Substitutions in a nanobody designed against Sen15

The target is a tRNA-splicing endonuclease subunit Sen15 domain-containing protein from Agaricomycotina.

Target sequence: MDANVHPAFDAVKPLLTKYPATAASLYQTYNDILHAQQWTDLEIIDVPQSGRGVIRGVKPKEELPKLVVPCDLNESLSLGWLSAVFDSISPTPVEVYLGIVSSDSSIVYYRLSKGIVKPPM

Starting nanobody, numbered sequentially along the chain: DVQLVESGGGLVQAGGSLRLSCAASGFTFSRALMYWGRQAPGKGREWVSGIIIKLNLTAYASSVKGRFTISRDNAKNTLYLQMNNLKPEDTALYYCAKDSSGFSPYIYWGQGTQVTVSS

In silico complex, binder last:
């Protein structure tokens, strides 16, 4: 079997071609979410206004789906950009996880609302 | 172990300025998501400002936007809150907080530093 053919890649592949600038971050984040983090019910959402695919899935031991926004560390990110990502998803999410992919292939996830995630009070 | 130690509070007249510091240890400071929060007497804790340190991505509560500035010094593992044009309603115990990055829900809190703004 070809080691580079994986069911997760079939879900991701159309967007890798459509958005080459974010392809590596999407591919690496999707595989981490699927294999390392073991999320289920994965979908890839096309978000043309933000020029990327976004991963929707269910965290282990949870019922409600969450969203992961893959980003490369080298991208120019802003609060305005993040707000636009939230506004591009229907229905508008309460929170997302921002996945920042570094050059060493490590990924750091930040839980954010439209703004920065407020701590529980 | 995560430690957050706030300092820089005090008594200041309305219109004045203070700079709060939060000395951090026990985690990779440069990659943290951190907050300032405050609690006035008889009220619940209020979020004030936050920062993703690696990205210098900042946000502010509407009540402080334009007056407060969150910043950091990675060499000193220290988070700052510059508070300008202080008002009596800014009187509170100010807390530094660190979010657990990744998918953990835990938030680490400091002990707080008191800010009192007199008219």
């Amino acid at each position: 079997m070809d080691a580079n053919v994986h069911p997760a890649f079939d879900a991701v592949k159309p967007l890798l071609t459509k958005y080459p600038a974010t392809a590596a971050s999407l591919y690496q984040t999707y595989n981490d979410i699927l294999h390392a983090q073991q999320w289920t019910d994965l979908e890839i959402i096309d978000v043309p206004q933000s020029g990327r695919g976004v991963i929707r899935g269910v965290k282990p031991k949870e019922e409600l789906p969450k969203l992961v926004v893959p980003c490369d560390l080298n991208e120019s990110l802003s609060l305005g950009w993040l707000s636009a990502v939230f506004d591009s998803i229907s229905p508008t999410p309460v929170e997302v996880y921002l996945g920042i992919v570094s050059s060493d292939s490590s990924i750091v996830y930040y839980r954010l609302s439209k703004g920065i995630v407020k701590p529980p009070m | 172990d995560v430690q957050l130690v706030e300092s820089g509070g005090g008594l200041v007249q309305a219109g004045g300025s203070l700079r709060l510091s939060c000395a951090a240890s026990g985690f990779t400071f440069s990659r943290a998501l951190m907050y300032w929060g405050r609690q006035a007497p008889g009220k619940g804790r209020e979020w004030v400002s936050g920062i993703i340190i690696k990205l210098n991505l900042t946000a502010y509560a509407s009540s402080v936007k334009g007056r407060f500035t969150i910043s950091r010094d990675n060499a000193k593992n220290t988070l700052y809150l510059q508070m300008n044009n202080l008002k009596p309603e800014d009187t509170a115990l100010y807390y530094c907080a660190k979010d657990s990055s990744g998918f953990s829900p835990y938030i680490y809190w400091g002990q707080g530093t008191q800010v009192t703004v007199s008219s």

Every structure here, and every judgment that a change strengthens, weakens or preserves binding, is computed rather than measured.

The starting nanobody is the first template, the design on which substitutions are made. The first variant combines Leu33Val, Tyr35Leu, Phe103Ile and Ile107Val. In CDR1, Leu33 rests on target Tyr110 and Tyr35 grazes target Ile116. In CDR3, Ile107 meets target Pro119, while Phe103 sits among target Ile33, Gln37, Trp39, Lys59, Tyr97 and Tyr109. The combination is expected to weaken binding greatly. No reliable bound arrangement emerges. Each side chain shrinks, which may loosen the packing, but no single substitution can be blamed.

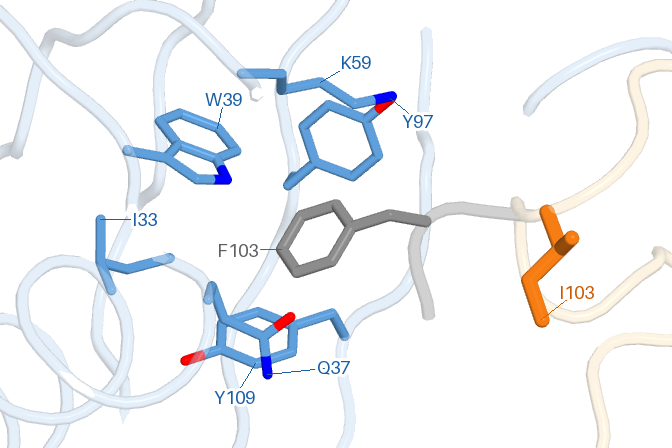
Phe103Ile overlaid on the template's pose, with the old side chain gray, the new one orange, and target residues including Trp39 and Tyr109 blue. Here and below, any dashes link polar atoms that lie close in one sampled model; the text counts only contacts that most of the models share.

Phe103Arg changes only the binder ring that occupies that largely aromatic pocket. Predicted binding with this substitution worsens sharply. The nanobody cannot be placed with confidence. A pocket lined by tryptophan, tyrosine and isoleucine probably suits a flat, nonpolar ring better than a flexible, charged chain.

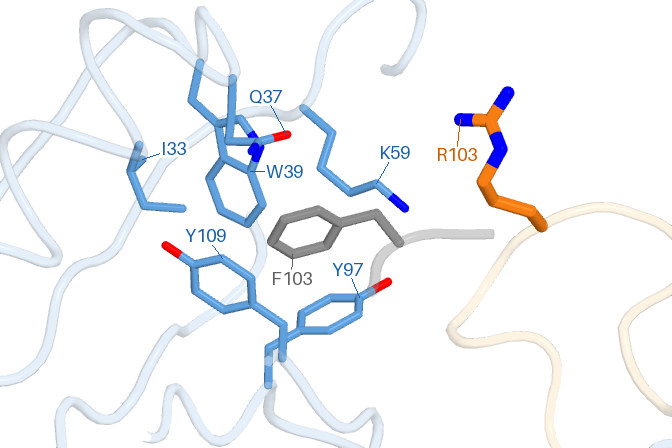
Phe103Arg overlaid on the template's pose, among target Ile33, Trp39, Tyr97 and Tyr109.

Tyr35Phe removes the hydroxyl from the binder residue that grazes target Ile116. With this substitution, modelled binding improves, and the variant becomes the template. Phe35 has no consistent target contact in this model, so contacts do not explain the gain. One possibility is that a less polar ring is easier to shield from water.

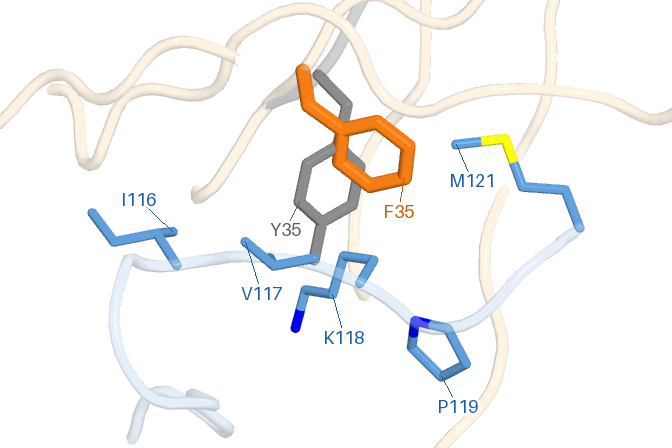
Tyr35Phe near target Ile116, Val117 and Pro119.

The next variant carries Lys54Phe, Thr58Tyr, Gly102Glu and Phe103Thr. In CDR2, Lys54 lies against target Leu73 and Thr58 brushes target Leu79. Binder Gly102 shares a backbone hydrogen bond with target Tyr109, and binder Phe103 fills its pocket while its backbone bonds to target Lys59. Against the template, this set is predicted to lose heavily on binding. It yields no dependable pose. Losing the ring at 103 is a plausible cause, though the other substitutions may contribute.

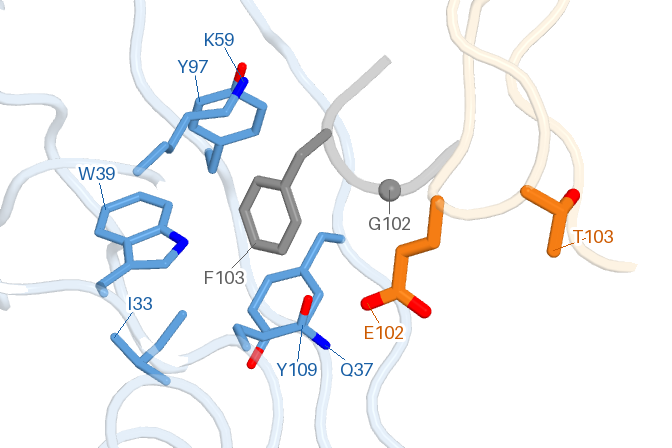
Phe103Thr and Gly102Glu overlaid on the template's pose, with target Trp39, Lys59 and Tyr109.

Asp99Gln neutralizes a CDR3 residue that forms a salt bridge with target Arg111. It is expected to weaken binding, so the template stays. Gln99 hydrogen-bonds to the backbone of that arginine instead. Other contacts shift too: CDR2 gains one with target Leu77 but gives up packing on target Tyr110 and Ile116. The neutral bond may not repay the lost charge pairing.

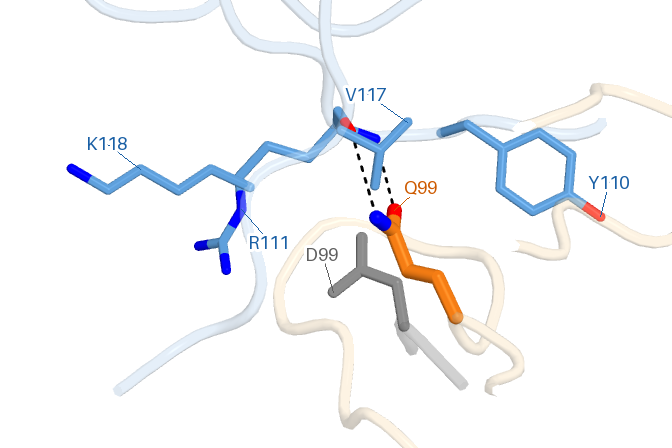
Asp99Gln beside target Tyr110 and Arg111.

Asp99Gln now appears with Lys54Trp, Leu55Ile and Tyr106Thr. In the template, Asp99 pairs with target Arg111, Lys54 touches target Leu73, Leu55 meets target Leu77 and Ile100, and Tyr106 has no regular partner. Computed binding with this combination improves, and all four substitutions enter the template. Trp54 spreads across target Leu73, Ile100, Ser102, Val108 and Tyr110. Ile55 keeps target Leu77, Gln99 again bonds to the arginine's backbone, and Thr106 remains free. Covering a mostly nonpolar patch with a broad indole ring could explain the gain, but Lys54Trp is not tested alone. Note that a substitution unfavorable by itself can be carried forward in a group.

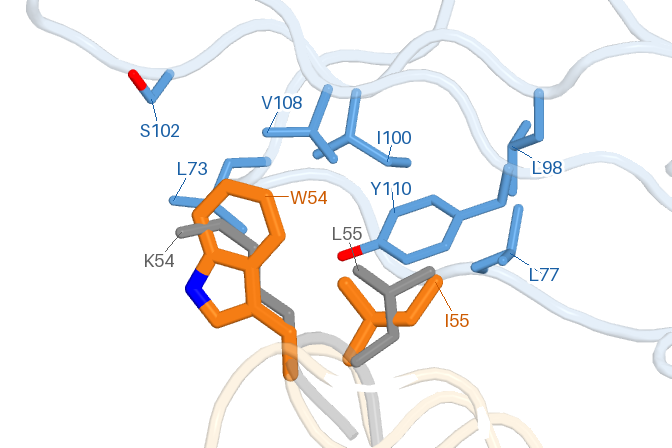
Lys54Trp and Leu55Ile with target Leu73, Leu77, Ile100, Val108 and Tyr110.

Asn56Asp and Ser101Asp add negative charge to the binder. Asn56 in CDR2 has no lasting target contact, and Ser101 in CDR3 skims target Val108 and Tyr109. With this pair, predicted binding holds about steady, and the template is unchanged. Asp56 stays unengaged, while Asp101 leans on target Val108. Both carboxylates can presumably remain in water.

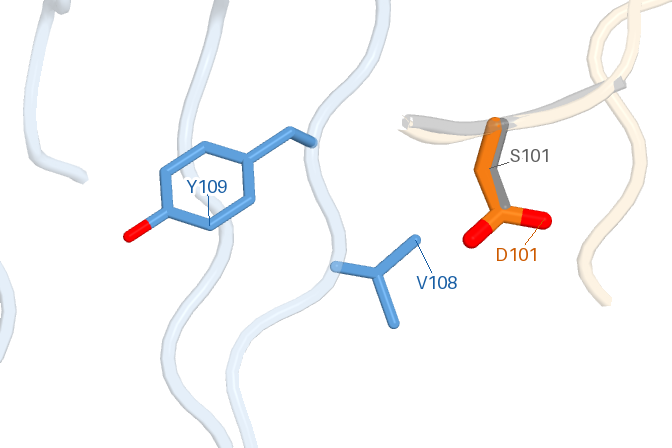
Ser101Asp next to target Val108 and Tyr109.

Another variant joins Ser101Asp to Ile51Leu, Gly102Glu and Pro105Gly. Binder Ile51 lightly touches target Val117. In CDR3, Ser101 and Gly102 run along the target strand at Val108 and Tyr109, and Pro105 rests on target Arg111. Against the template, the variant is expected to lose by a wide margin on binding. Its position on the target is uncertain. Replacing glycine restricts a backbone and replacing proline frees it, so the loop may no longer hold its shape.

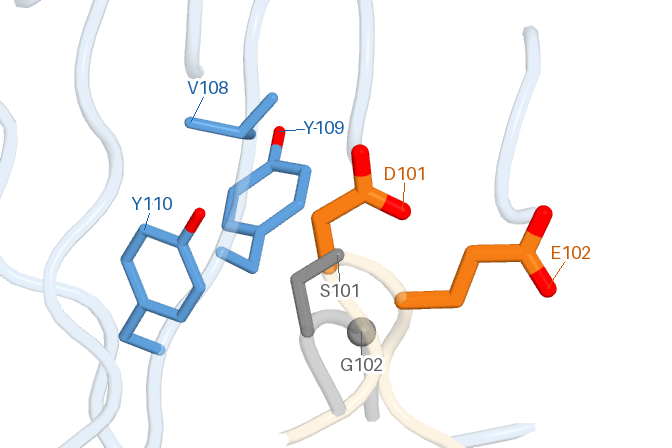
Ser101Asp and Gly102Glu beside target Val108, Tyr109 and Tyr110.

Ile52Tyr and Leu57Tyr put aromatic rings into CDR2. Ile52 contacts target Tyr110, Leu112 and Val117, and Leu57 contacts target Leu77, Leu79 and Val117. The pair is expected to weaken binding severely. Tyr52 adds target Leu98, and Tyr57 hydrogen-bonds to the backbone of target Gly115. However, binder Trp54 leaves target Ser102, Val108 and Tyr110 for Cys71 and Leu77. The added bulk seems to win new contacts at the expense of a neighbor's fit.

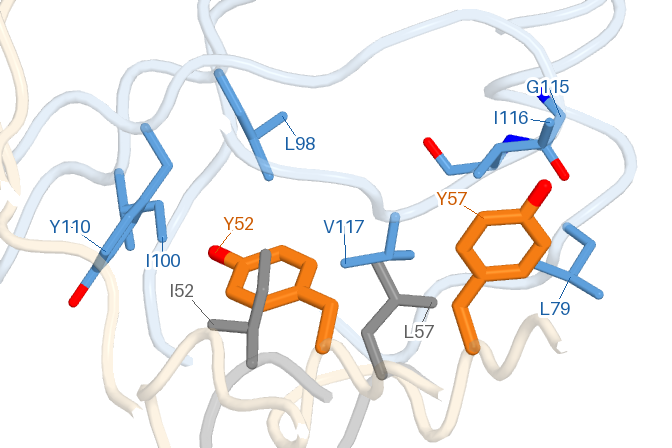
Leu57Tyr and Ile52Tyr with target Leu79, Leu98, Tyr110 and Gly115.

Next come Met34Leu, Gly50Tyr, Ser101Ile and Gly102Phe. On the binder, Met34 has no stable target contact, Gly50 just reaches target Val117, Ser101 skims the target strand, and Gly102 bonds to the backbone of target Tyr109. Modelled binding with these substitutions worsens greatly. No trustworthy complex is obtained. There may be no room for rings where the glycines sit, although the individual effects cannot be separated.

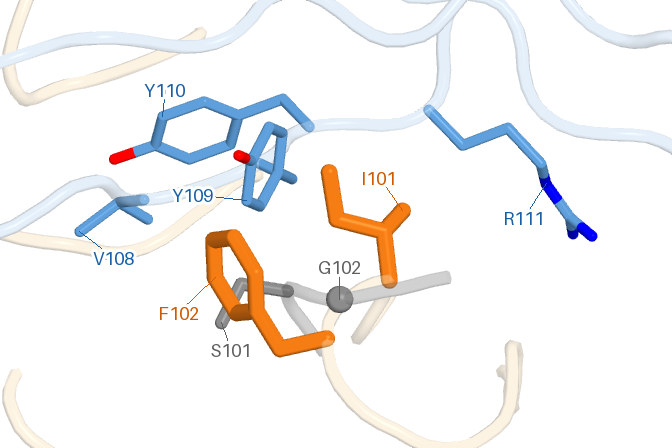
Gly102Phe and Ser101Ile overlaid on the template's pose, along target Val108 to Arg111.

Ser101Trp alone enlarges the small binder residue bordering target Val108 and Tyr109. With it, predicted binding weakens drastically. The nanobody has no well-defined pose. Since aspartate is tolerated here alongside Asn56Asp, the likely difficulty is fitting something as large as tryptophan beside the strand.

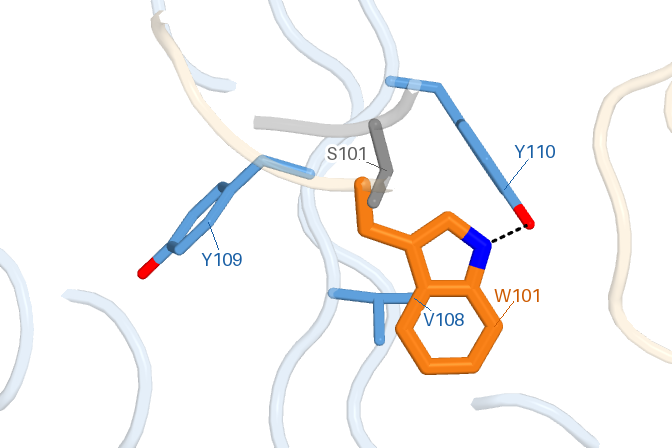
Ser101Trp with target Val108, Tyr109 and Tyr110.

Asn56Asp is now made by itself, at a binder position with no persistent target partner. Against the template, it likely ties on computed binding and is not kept. Aspartate finds no partner either, consistent with a similarly sized side chain lying outside the interface.

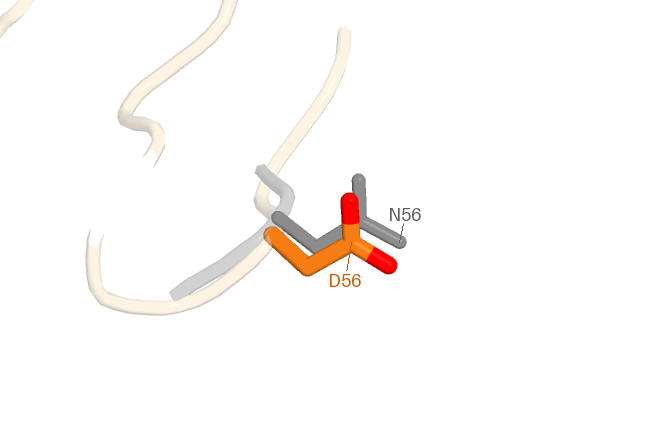
Asn56Asp, with no target residue close enough to draw.

The following variant pairs Asn56Asp with Ser100Ala in CDR3. Neither original residue makes a sustained contact with the target. The pair is expected to improve binding, and both substitutions join the template. The new side chains also stay clear of the target, but contacts change elsewhere. Binder Arg31 gains a hydrogen bond to target Ser106. Binder Gln99 settles against target Arg111, and binder Pro105 trades packing on that arginine for a hydrogen bond from its own backbone. The bond between binder Gly102 and target Tyr109 is lost. Because Asn56Asp alone is neutral, Ser100Ala probably makes the difference, alone or with it, perhaps by adjusting the loop's shape.

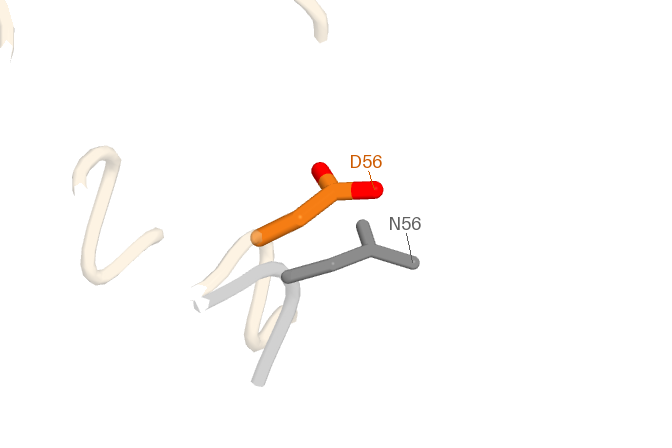
Asn56Asp in the paired variant, with no target residue within drawing range.

Consider Arg31Ile, Trp54Leu, Ser104Asp and Thr106Asp together. Binder Arg31 bonds to target Ser106 and, through its backbone, to target Tyr110. Binder Trp54 covers the patch around target Ile100, while in CDR3 Ser104 brushes target Arg111 and Thr106 is free. Predicted binding with this set worsens markedly. Ile31 retains only the backbone bond, Leu54 reaches only target Leu73 and Ile100, and neither aspartate finds a partner. Reduced hydrogen bonding and reduced coverage may both contribute.

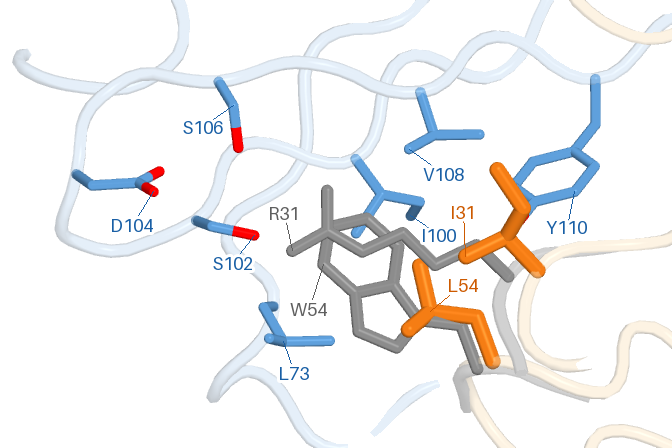
Trp54Leu and Arg31Ile with target Leu73, Ile100, Ser106 and Tyr110.

Arg31Met and Leu57Trp replace the binder arginine bonded to target Ser106 and the leucine resting on target Ser78 and Leu79. With these substitutions, modelled binding weakens greatly. Met31 keeps the backbone bond but exchanges the serine contact for packing against target Leu73 and Val108. Trp57 meets target Leu79 and Leu82. Meanwhile, binder Trp54 loses target Ser102 and Val108, and binder Ile52 loses target Tyr110. Either the missing hydrogen bond or a displaced CDR2 could be responsible.

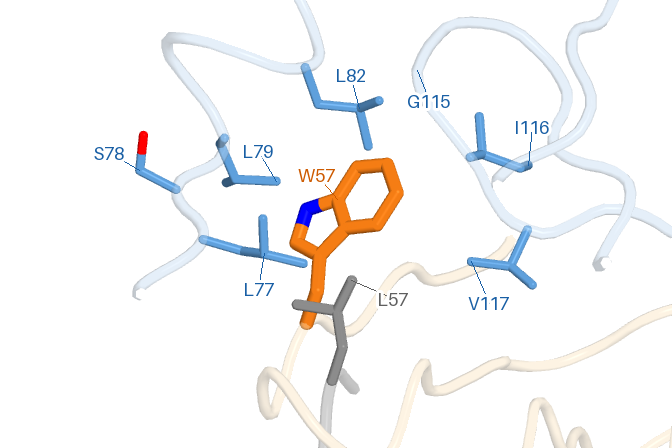
Leu57Trp near target Ser78, Leu79 and Leu82.

Trp54Leu is next combined with Pro105Asp. Binder Trp54 spans the patch from target Leu73 to Tyr110, and the backbone of binder Pro105 bonds to target Arg111. Against the template, the pair is predicted to roughly tie on binding, and it is not adopted. Leu54 again touches only target Leu73 and Ile100. Asp105 forms salt bridges with target Lys59 and Arg111, though it also approaches the like charge of target Glu62. The new charge pairs may offset lost packing, or both changes may matter little.

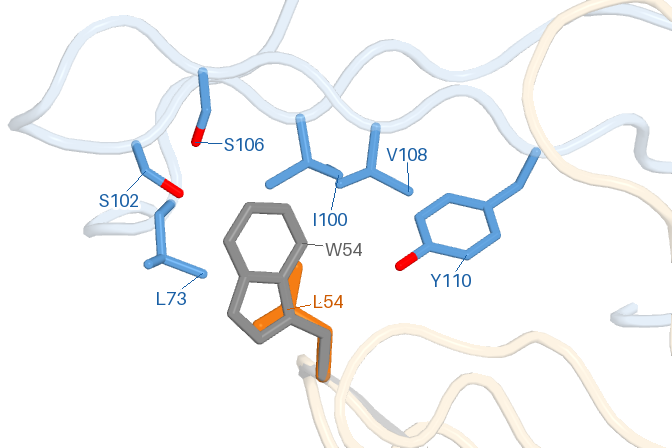
Trp54Leu with target Leu73, Ile100, Val108 and Tyr110.

Leu57Trp and Ala59Leu enlarge binder residues that both touch target Leu79, with Leu57 also meeting target Ser78. They are expected to weaken binding substantially. Trp57 contacts target Leu77, Leu79, Leu82 and Ile116, and Leu59 contacts target Leu79 and Ile116, but binder Ile52 parts from target Leu112. As in the other variants with a ring at 57, extra bulk may disturb neighboring packing, though that substitution is never isolated.

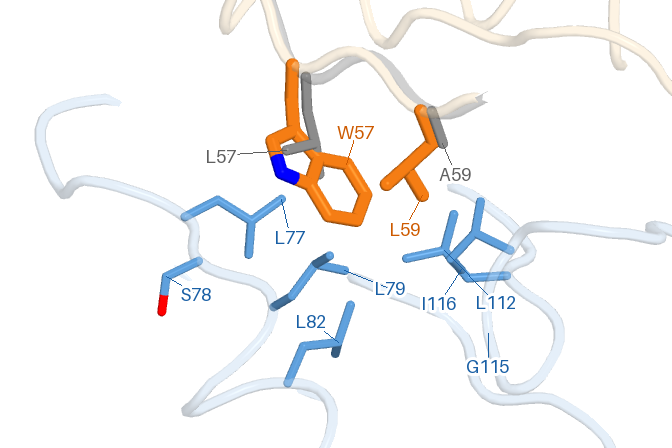
Leu57Trp and Ala59Leu with target Leu77, Leu79, Leu82 and Ile116.

A further variant carries Arg31Lys, Ile52Val, Leu57Asp and Phe103Trp. In the template, Arg31 bonds to target Ser106, Ile52 lies on target Tyr110 and Leu112, Leu57 meets target Ser78 and Leu79, and Phe103 fills the aromatic pocket. Computed binding with this combination worsens steeply. No convincing pose is found. A charge beside target Leu79 and an oversized ring in the pocket are both possible causes.

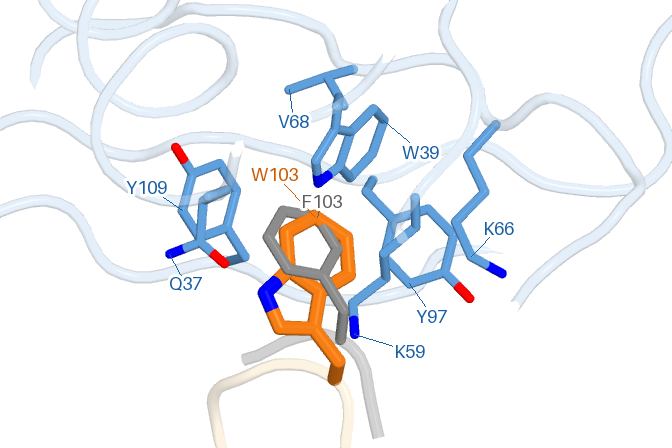
Phe103Trp among target Gln37, Trp39, Tyr97 and Tyr109.

The best design overall carries Tyr35Phe, Lys54Trp, Leu55Ile, Asn56Asp, Asp99Gln, Ser100Ala and Tyr106Thr. It is predicted to bind far better than the starting nanobody, and its interface is modelled with confidence.

Final sequence: DVQLVESGGGLVQAGGSLRLSCAASGFTFSRALMFWGRQAPGKGREWVSGIIIWIDLTAYASSVKGRFTISRDNAKNTLYLQMNNLKPEDTALYYCAKQASGFSPTIYWGQGTQVTVSS

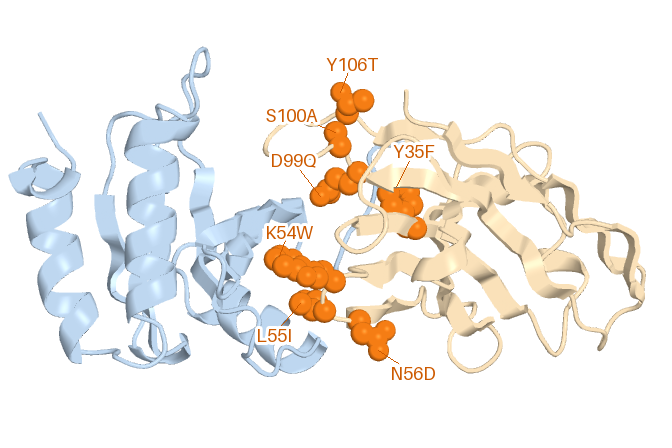
The whole final complex, with the target pale blue, the binder pale orange, and side chains that differ from the start as orange spheres.

For this target, the predictions favor phenylalanine at binder position 103, in the pocket formed by target Ile33, Gln37, Trp39, Tyr97 and Tyr109. Every variant that replaces it fares far worse, although only arginine is tested alone. In CDR2 they favor tryptophan at 54 over the patch around target Ile100, with leucine comparable when accompanied by Asp105. Around it, the aliphatic Ile52, Ile55, Leu57 and Ala59 cover target Leu77, Leu79, Tyr110 and Leu112. Binder Leu33, Phe35 and the framework residues Arg45, Trp47 and Trp109 hold the target's tail at Val117, Pro119 and Met121.

The favored polar contacts run from binder Arg31 to target Ser106 and Tyr110, and from binder Gln99 and the Pro105 backbone to target Arg111, with alanine at binder position 100 apparently helping indirectly. The predictions argue against arginine at 103 and great bulk at 101. Less directly, since the evidence comes from combined substitutions, they also discourage replacing binder Arg31 or Gly102 and placing aromatic rings at 52 or 57, even where those rings add contacts.